# Nanobody substitutions against a DUF3006 domain-containing protein

The nanobody covers a surface of strands and adjoining loops on its target, a DUF3006 domain-containing protein. Leucines and valines lie there among acidic side chains.

Target: MVSDGTYTAVVDRFEGELAVLLLEADGETVDELVLDGEELPEAGRHVDAVLTVTLVDGETQEFAYEVDQTETRSERAQRRFDSLSQRLPTDEDGSDST

Starting nanobody: QVQLQESGGGLVQAGGSLRLSCAVSGITITLYNMYWYRQAPGKQRELVAIIFKSGKPGYADSAKGRFTISRDNTKNTVYLQMDNLKPEDTAVYYCNAKRPFGSYWGQGTQVTVSS

Co-folded model of the target and the binder:
């Protein structure tokens, strides 16, 4: 049974005019959604964009672009990358840098 | 029990046409987004086309202009009309019915396009 609510979605890729999103719960991918890319907010029409999606009765209703979450994930990925590049002597990122 | 049964595949010469069918039982297709995927040997499965619950179609670039997805709600059946087929279209084609947190797959039908 699908629960109504708000979920996080991340744009994984585009297939022509279609956007493929990965739906997340508790930091894990739990589903994949396909929609017309024009149904996304314009600011979220790019790979790695983070959005919230509202489900009602198993239906996606609306998407909201999450600029802060998108930037936070990009910064976290860059920090993780920088840490791997510098790991020879010390670990510069914190264990809870999320 | 939900069942999706693809048919209509086969061998066809390049430039030819095929019409795939996906007969569905156990669910009503208008309550789902309905998809066609394909998978060639040694490649990852790729999206070909979708027909949304509203009836609006969508296509991956590889299919746009050559393939047409449609449905017949009275027969609970989804179709993929494939025109101007190319050897690159050779794959197993799968029908898929999807809602958030719910997905059903067919067994696939082979399409082989000879040059």

All structures and binding effects here come from computation, and none is a laboratory measurement. Numbering is sequential along each chain, without antibody conventions. Substitutions are always in the nanobody, and each trial is compared with the template, the best design so far.

## Trial 1: G58E/Y59F

Problem: What follows from G58E/Y59F in CDR2?

Solution: The pair is predicted to be severely damaging. In the template, both positions brush target E17 and L18, and Y59 also grazes target E15 and G16. The variant has no reliable pose. A new glutamate may be repelled by this acidic patch, but the lost glycine flexibility or tyrosine hydroxyl could also matter.

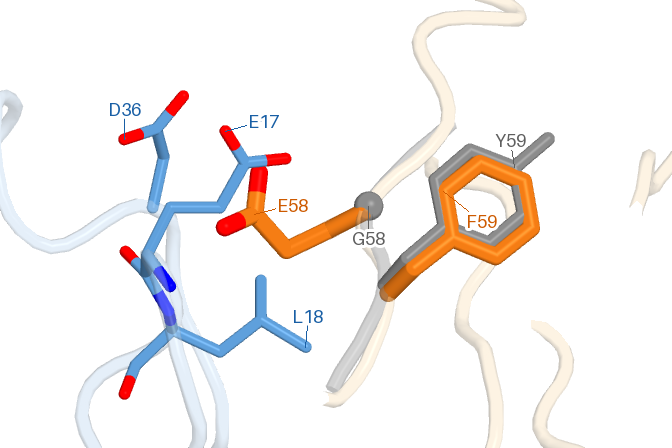
G58E/Y59F is laid onto the earlier design's pose near target E17, L18 and D36, with old side chains gray, new ones orange and target residues blue. These views use one predicted model apiece and draw its polar contacts as dashes; the text counts only contacts that most of the models share.

## Trial 2: L31I/S103G

Problem: How does L31I in CDR1 fare together with S103G in CDR3?

Solution: This variant is superior by the score and becomes the template. Neither position holds a lasting contact before or after, and nanobody K98 loses its hydrogen bond to the backbone of target E32. The contacts do not explain the gain.

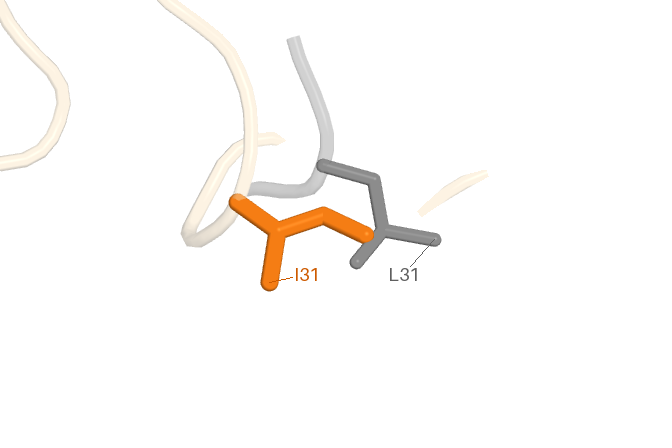
L31I is shown with no target residue near enough to draw.

## Trial 3: F52R/R99L

Problem: What happens with F52R in CDR2 and R99L in CDR3?

Solution: The design is far less likely to bind, by the model. F52 rests against target L18, L35 and D36. R99 hydrogen-bonds to the backbone of target D57, leans on target G58 and forms a salt bridge with target E59. The variant cannot be placed confidently. Losing either the aromatic ring or the arginine's polar bonds could be responsible.

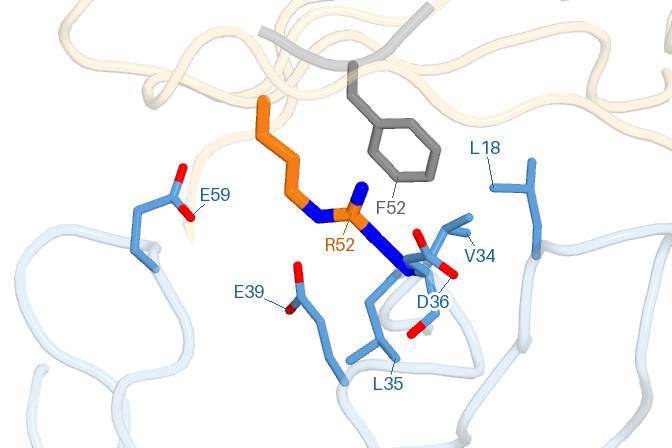
F52R is shown with target L18, V34, L35, D36, E39 and E59.

## Trial 4: P100I/F101M

Problem: What does P100I/F101M do at the tip of CDR3?

Solution: It is predicted to impair binding. I100 keeps the proline's contacts with target L33 and L55, exchanging target G58 for T60. F101 touches target Y7, L23, V30, D31 and L55, whereas M101 lies against target V2 and V30, retaining the backbone hydrogen bond to target D31.

Nanobody Y37, A60 and D61 gain contacts with target E32, E15 and G16, respectively, without making up the deficit. Methionine may fill the hydrophobic patch less well than a ring, though the proline changes too.

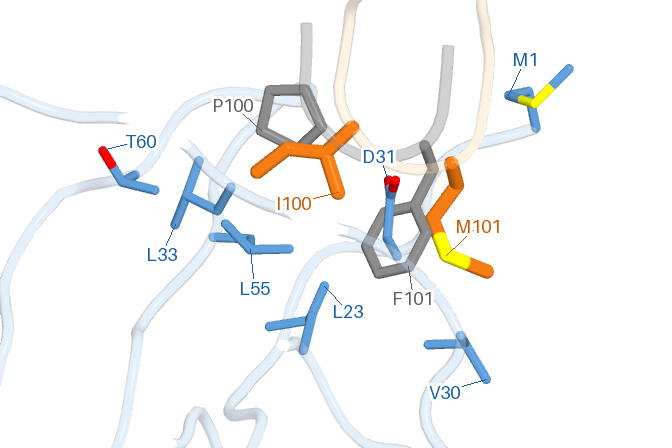
P100I/F101M is shown with target L23, V30, D31, L33, L55 and T60.

## Trial 5: R99N

Problem: What is the effect of R99N alone in CDR3?

Solution: It is predicted to be highly damaging. The arginine's links to target D57, G58 and E59 give way to an uncertain pose. Asparagine can donate hydrogen bonds but is short and neutral, so this acidic loop seems to call for reach and positive charge.

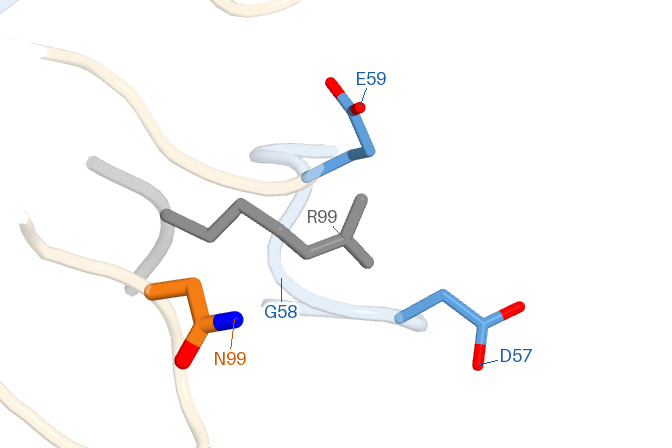
R99N is shown beside target D57, G58 and E59.

## Trial 6: K98H/G102Q

Problem: How does CDR3 respond to K98H/G102Q?

Solution: The pair is predicted to be advantageous and is carried forward in the template. The salt bridge from K98 to target D31 becomes a hydrogen bond from H98, while position 102 stays free of persistent contacts. Histidine may suit the aspartate geometrically, or glutamine may restrain the loop, and the trial cannot separate the two.

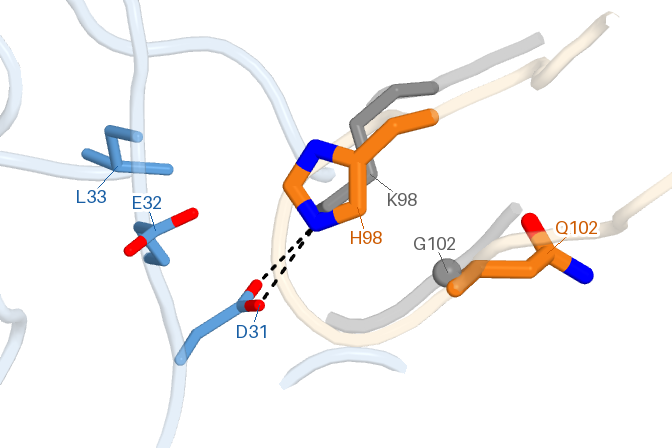
K98H/G102Q is shown near target D31, E32 and L33.

## Trial 7: H98Q/P100H

Problem: What comes of H98Q/P100H in CDR3?

Solution: The result is greatly inferior by the score. In the template, H98 hydrogen-bonds to target D31, and P100 sits against target L55 and G58. No dependable pose emerges for the variant. Glutamine may miss the aspartate, or a polar histidine may fit poorly beside the leucine.

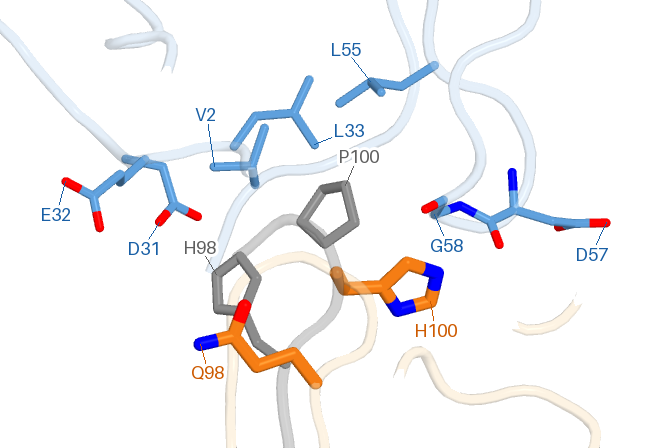
H98Q/P100H is shown among target D31, E32, L33, L55 and G58.

## Trial 8: H98N

Problem: How does the single CDR3 substitution H98N fare?

Solution: The design is less likely to bind, by the model. The hydrogen bond to target D31 disappears, and N98 finds no regular partner. Nanobody R99 also loses its salt bridge to target E59. Asparagine is probably too short to replace histidine here.

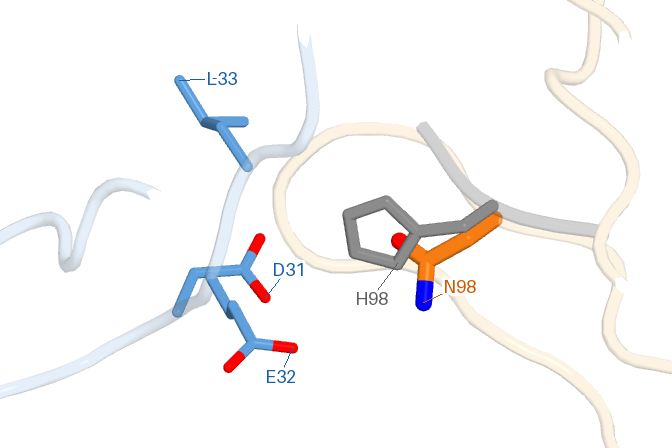
H98N is shown near target D31, E32 and L33.

## Trial 9: I50R/R99P

Problem: What results from I50R in CDR2 with R99P in CDR3?

Solution: Together they are predicted to impair binding severely. The template's I50 nestles against target L18 and V34, and R99 holds the target's D57–E59 loop. The variant's placement is unresolved. Arginine would put charge on a hydrophobic patch, while proline cannot supply a salt bridge. Since R99N alone is very costly, the harm cannot be pinned on I50R.

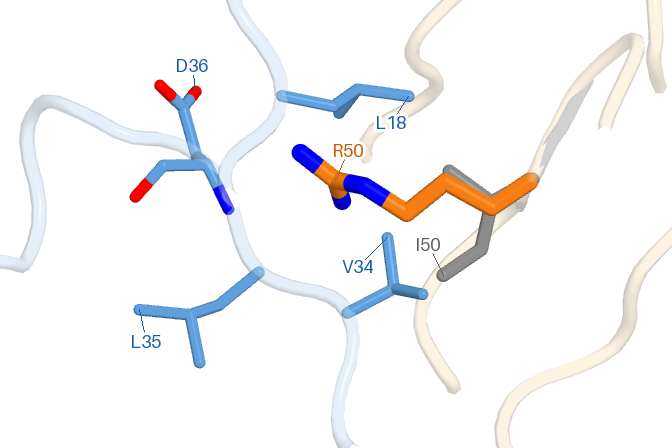
I50R is laid onto the earlier design's pose near target L18, V34, L35 and D36.

## Trial 10: F52H/H98K

Problem: What happens when F52H in CDR2 accompanies H98K in CDR3?

Solution: The combination is inferior by the score. H52 gives up the phenylalanine's contacts with target L18, L35 and D36 and only skims target E39. K98 restores a salt bridge to target D31 in place of the hydrogen bond.

Nanobody Y35, L47 and Y59 gain contacts, but I50 loses target V34 and F101 loses target L23. Poorer hydrophobic packing is a plausible cause, though the return to lysine may contribute.

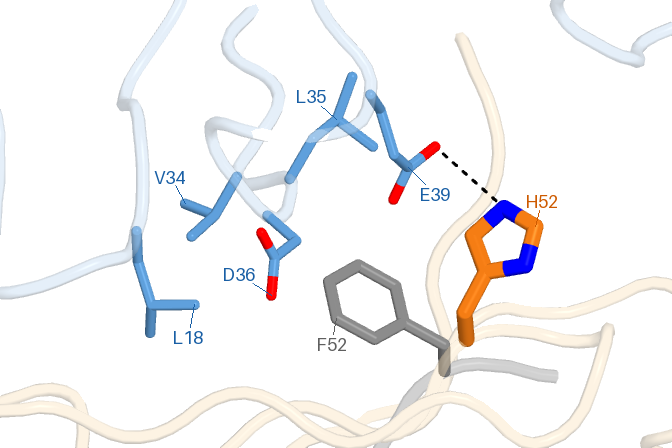
F52H is shown with target L18, L35, D36 and E39.

## Trial 11: I50M

Problem: What does I50M do in CDR2?

Solution: It is predicted to be damaging. Isoleucine touches both target L18 and V34, while methionine keeps only target L18. Both side chains are hydrophobic, which suggests that the compact, branched shape is what fits.

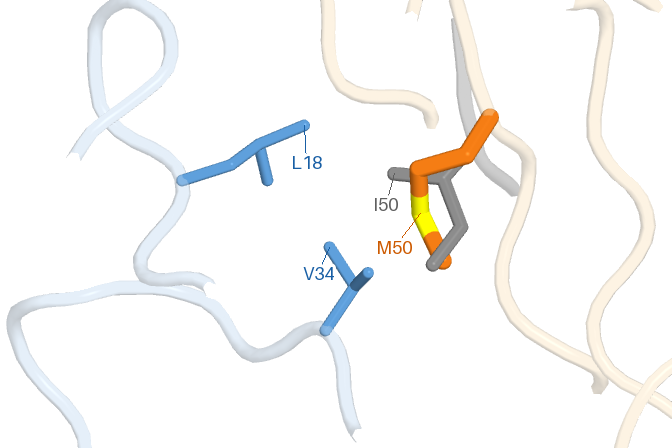
I50M is shown beside target L18 and V34.

## Trial 12: K53N/S54D

Problem: How does CDR2 respond to K53N/S54D?

Solution: The pair is predicted to be tolerated, ranking about level with the template, which stays. The salt bridge from K53 to target E59 becomes a hydrogen bond from N53, and position 54 has no stable partner either way. Nanobody R99 loses its bridge to target E59, and F101 loses target V2. Salt bridges to this glutamate therefore appear dispensable here.

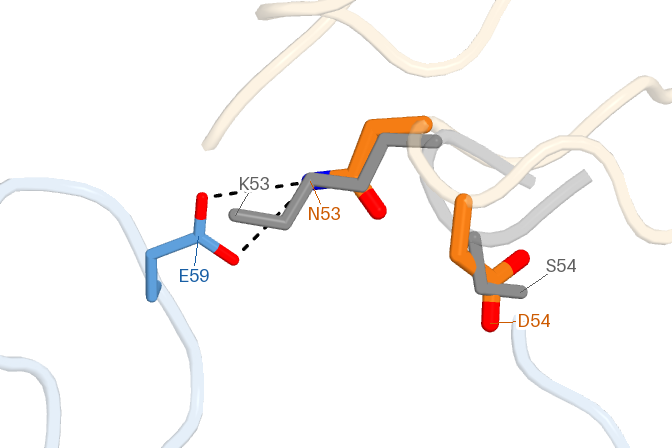
K53N/S54D is shown near target E59.

## Trial 13: K56G/F101P

Problem: What follows from K56G in CDR2 with F101P in CDR3?

Solution: By the model, this variant is much less likely to bind, and its pose is uncertain. Glycine removes the lysine that pairs with target D36. Proline removes the ring that contacts target V2, Y7, L23, V30, D31 and L55, and it lacks the backbone NH that could bond to target D31. Either loss might explain the result.

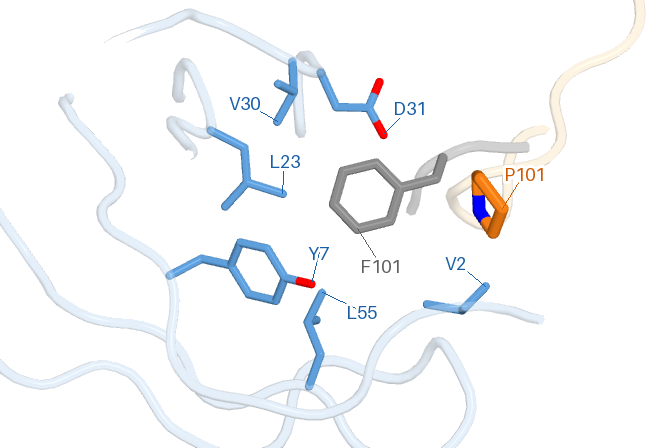
F101P is laid onto the earlier design's pose among target V2, Y7, L23, V30, D31 and L55.

## Trial 14: P100K

Problem: What is the effect of P100K in CDR3?

Solution: It is predicted to impair binding sharply. Proline lies against target L55 and G58, whereas the lysine variant yields no trustworthy arrangement. Despite the acids nearby, this spot seems to prefer a compact nonpolar residue, and proline may also hold the loop in shape.

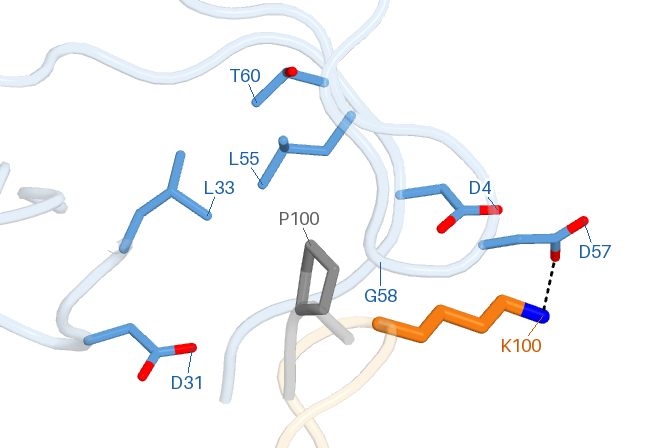
P100K is shown with target D31, L33, L55, D57 and G58.

## Trial 15: F101N

Problem: How does F101N fare in CDR3?

Solution: It is inferior by the score. N101 keeps target V2 and the backbone hydrogen bond to target D31, but loses the ring's packing against target Y7, L23, V30, D31 and L55. Nanobody R99 also slips off target G58. The backbone bond apparently cannot compensate for the missing hydrophobic surface.

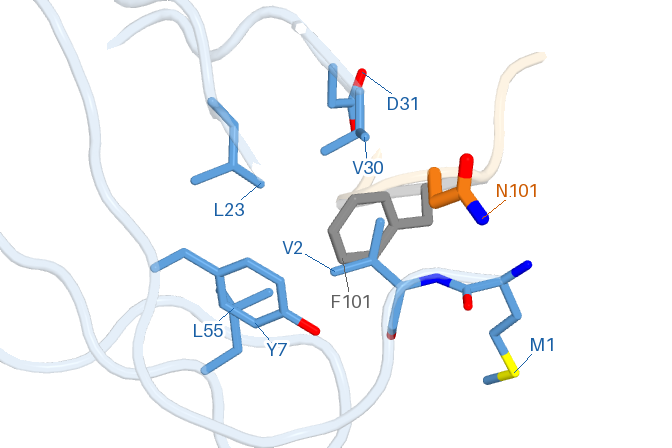
F101N is shown among target V2, Y7, L23, V30, D31 and L55.

## Trial 16: K53N/P100I

Problem: What comes of K53N in CDR2 with P100I in CDR3?

Solution: This pairing is predicted to be damaging. N53 again replaces the salt bridge to target E59 with a hydrogen bond. I100 keeps target L55 and trades target G58 for L23 and L33. However, nanobody R99 loses target G58 and E59, and F101 loses target L55. Because K53N is tolerated alongside S54D, isoleucine is the likelier cause, perhaps by displacing its neighbours.

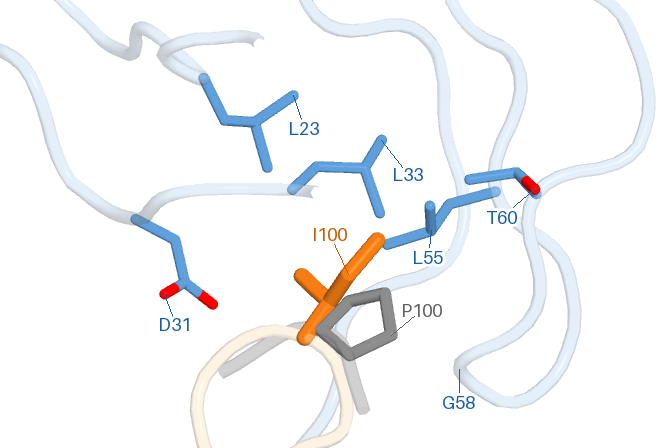
P100I is shown with target L23, L33, L55 and G58.

## Trial 17: Y35S

Problem: What does Y35S do in CDR1?

Solution: It is predicted to improve binding and enters the template. Tyrosine rests against target V34, while serine makes no sustained contact. Removing the bulky ring may let neighbouring residues settle, but the contacts alone do not account for the gain.

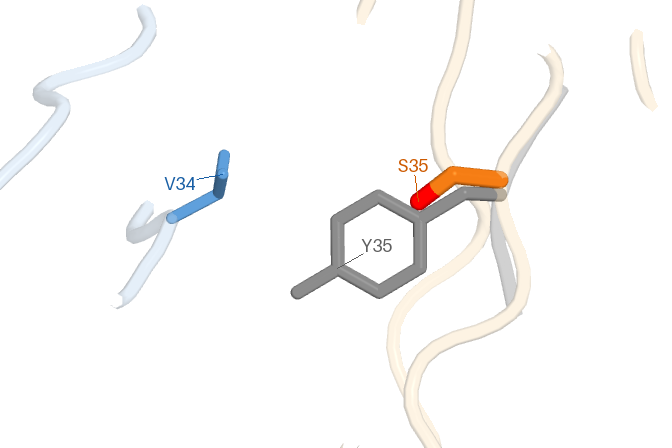
Y35S is shown near target V34.

## The resulting design

The best design carries L31I/Y35S/K98H/G102Q/S103G. It is far superior to the starting nanobody by the score, and its interface is predicted with confidence.

Final nanobody: QVQLQESGGGLVQAGGSLRLSCAVSGITITIYNMSWYRQAPGKQRELVAIIFKSGKPGYADSAKGRFTISRDNTKNTVYLQMDNLKPEDTAVYYCNAHRPFQGYWGQGTQVTVSS

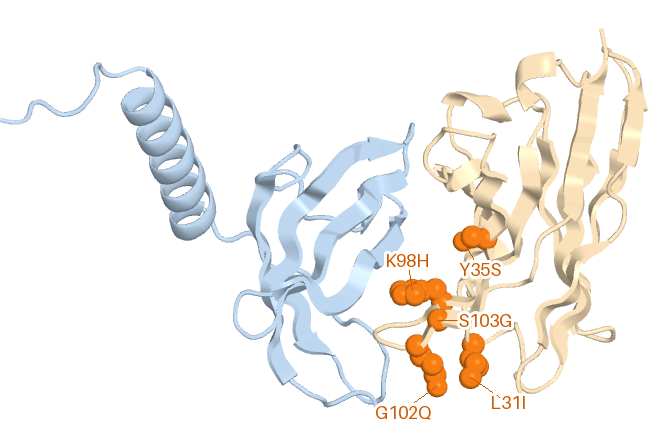
The whole final complex is shown with the target pale blue, the nanobody pale orange and side chains that differ from the start as orange spheres.

## What this target wants from a binder

The predictions favor a CDR3 built on nanobody positions 98 to 101. Histidine at 98 hydrogen-bonds to target D31 and, in the final design, the backbone of target E32. A long, positive arginine at 99 grips the target's D57–E59 loop. Compact proline at 100 rests on target L55, and phenylalanine at 101 covers the hydrophobic patch around target Y7, L23 and V30.

They also favor hydrophobic cover for target L18, V34 and L35, supplied by nanobody framework L47, branched I50 and aromatic F52. Serine is preferred to tyrosine at nanobody position 35. Nanobody K53 and K56 pair with target E59 and D36, although K53 appears replaceable and K56 is never tested alone.

The clearest things to avoid, by the model, are short polar side chains at nanobody positions 98, 99 and 101, lysine at 100 and methionine at 50. Although the target is acidic, the predictions favor positive charge where it can reach an acid, and well-fitted nonpolar side chains over the leucines and valines.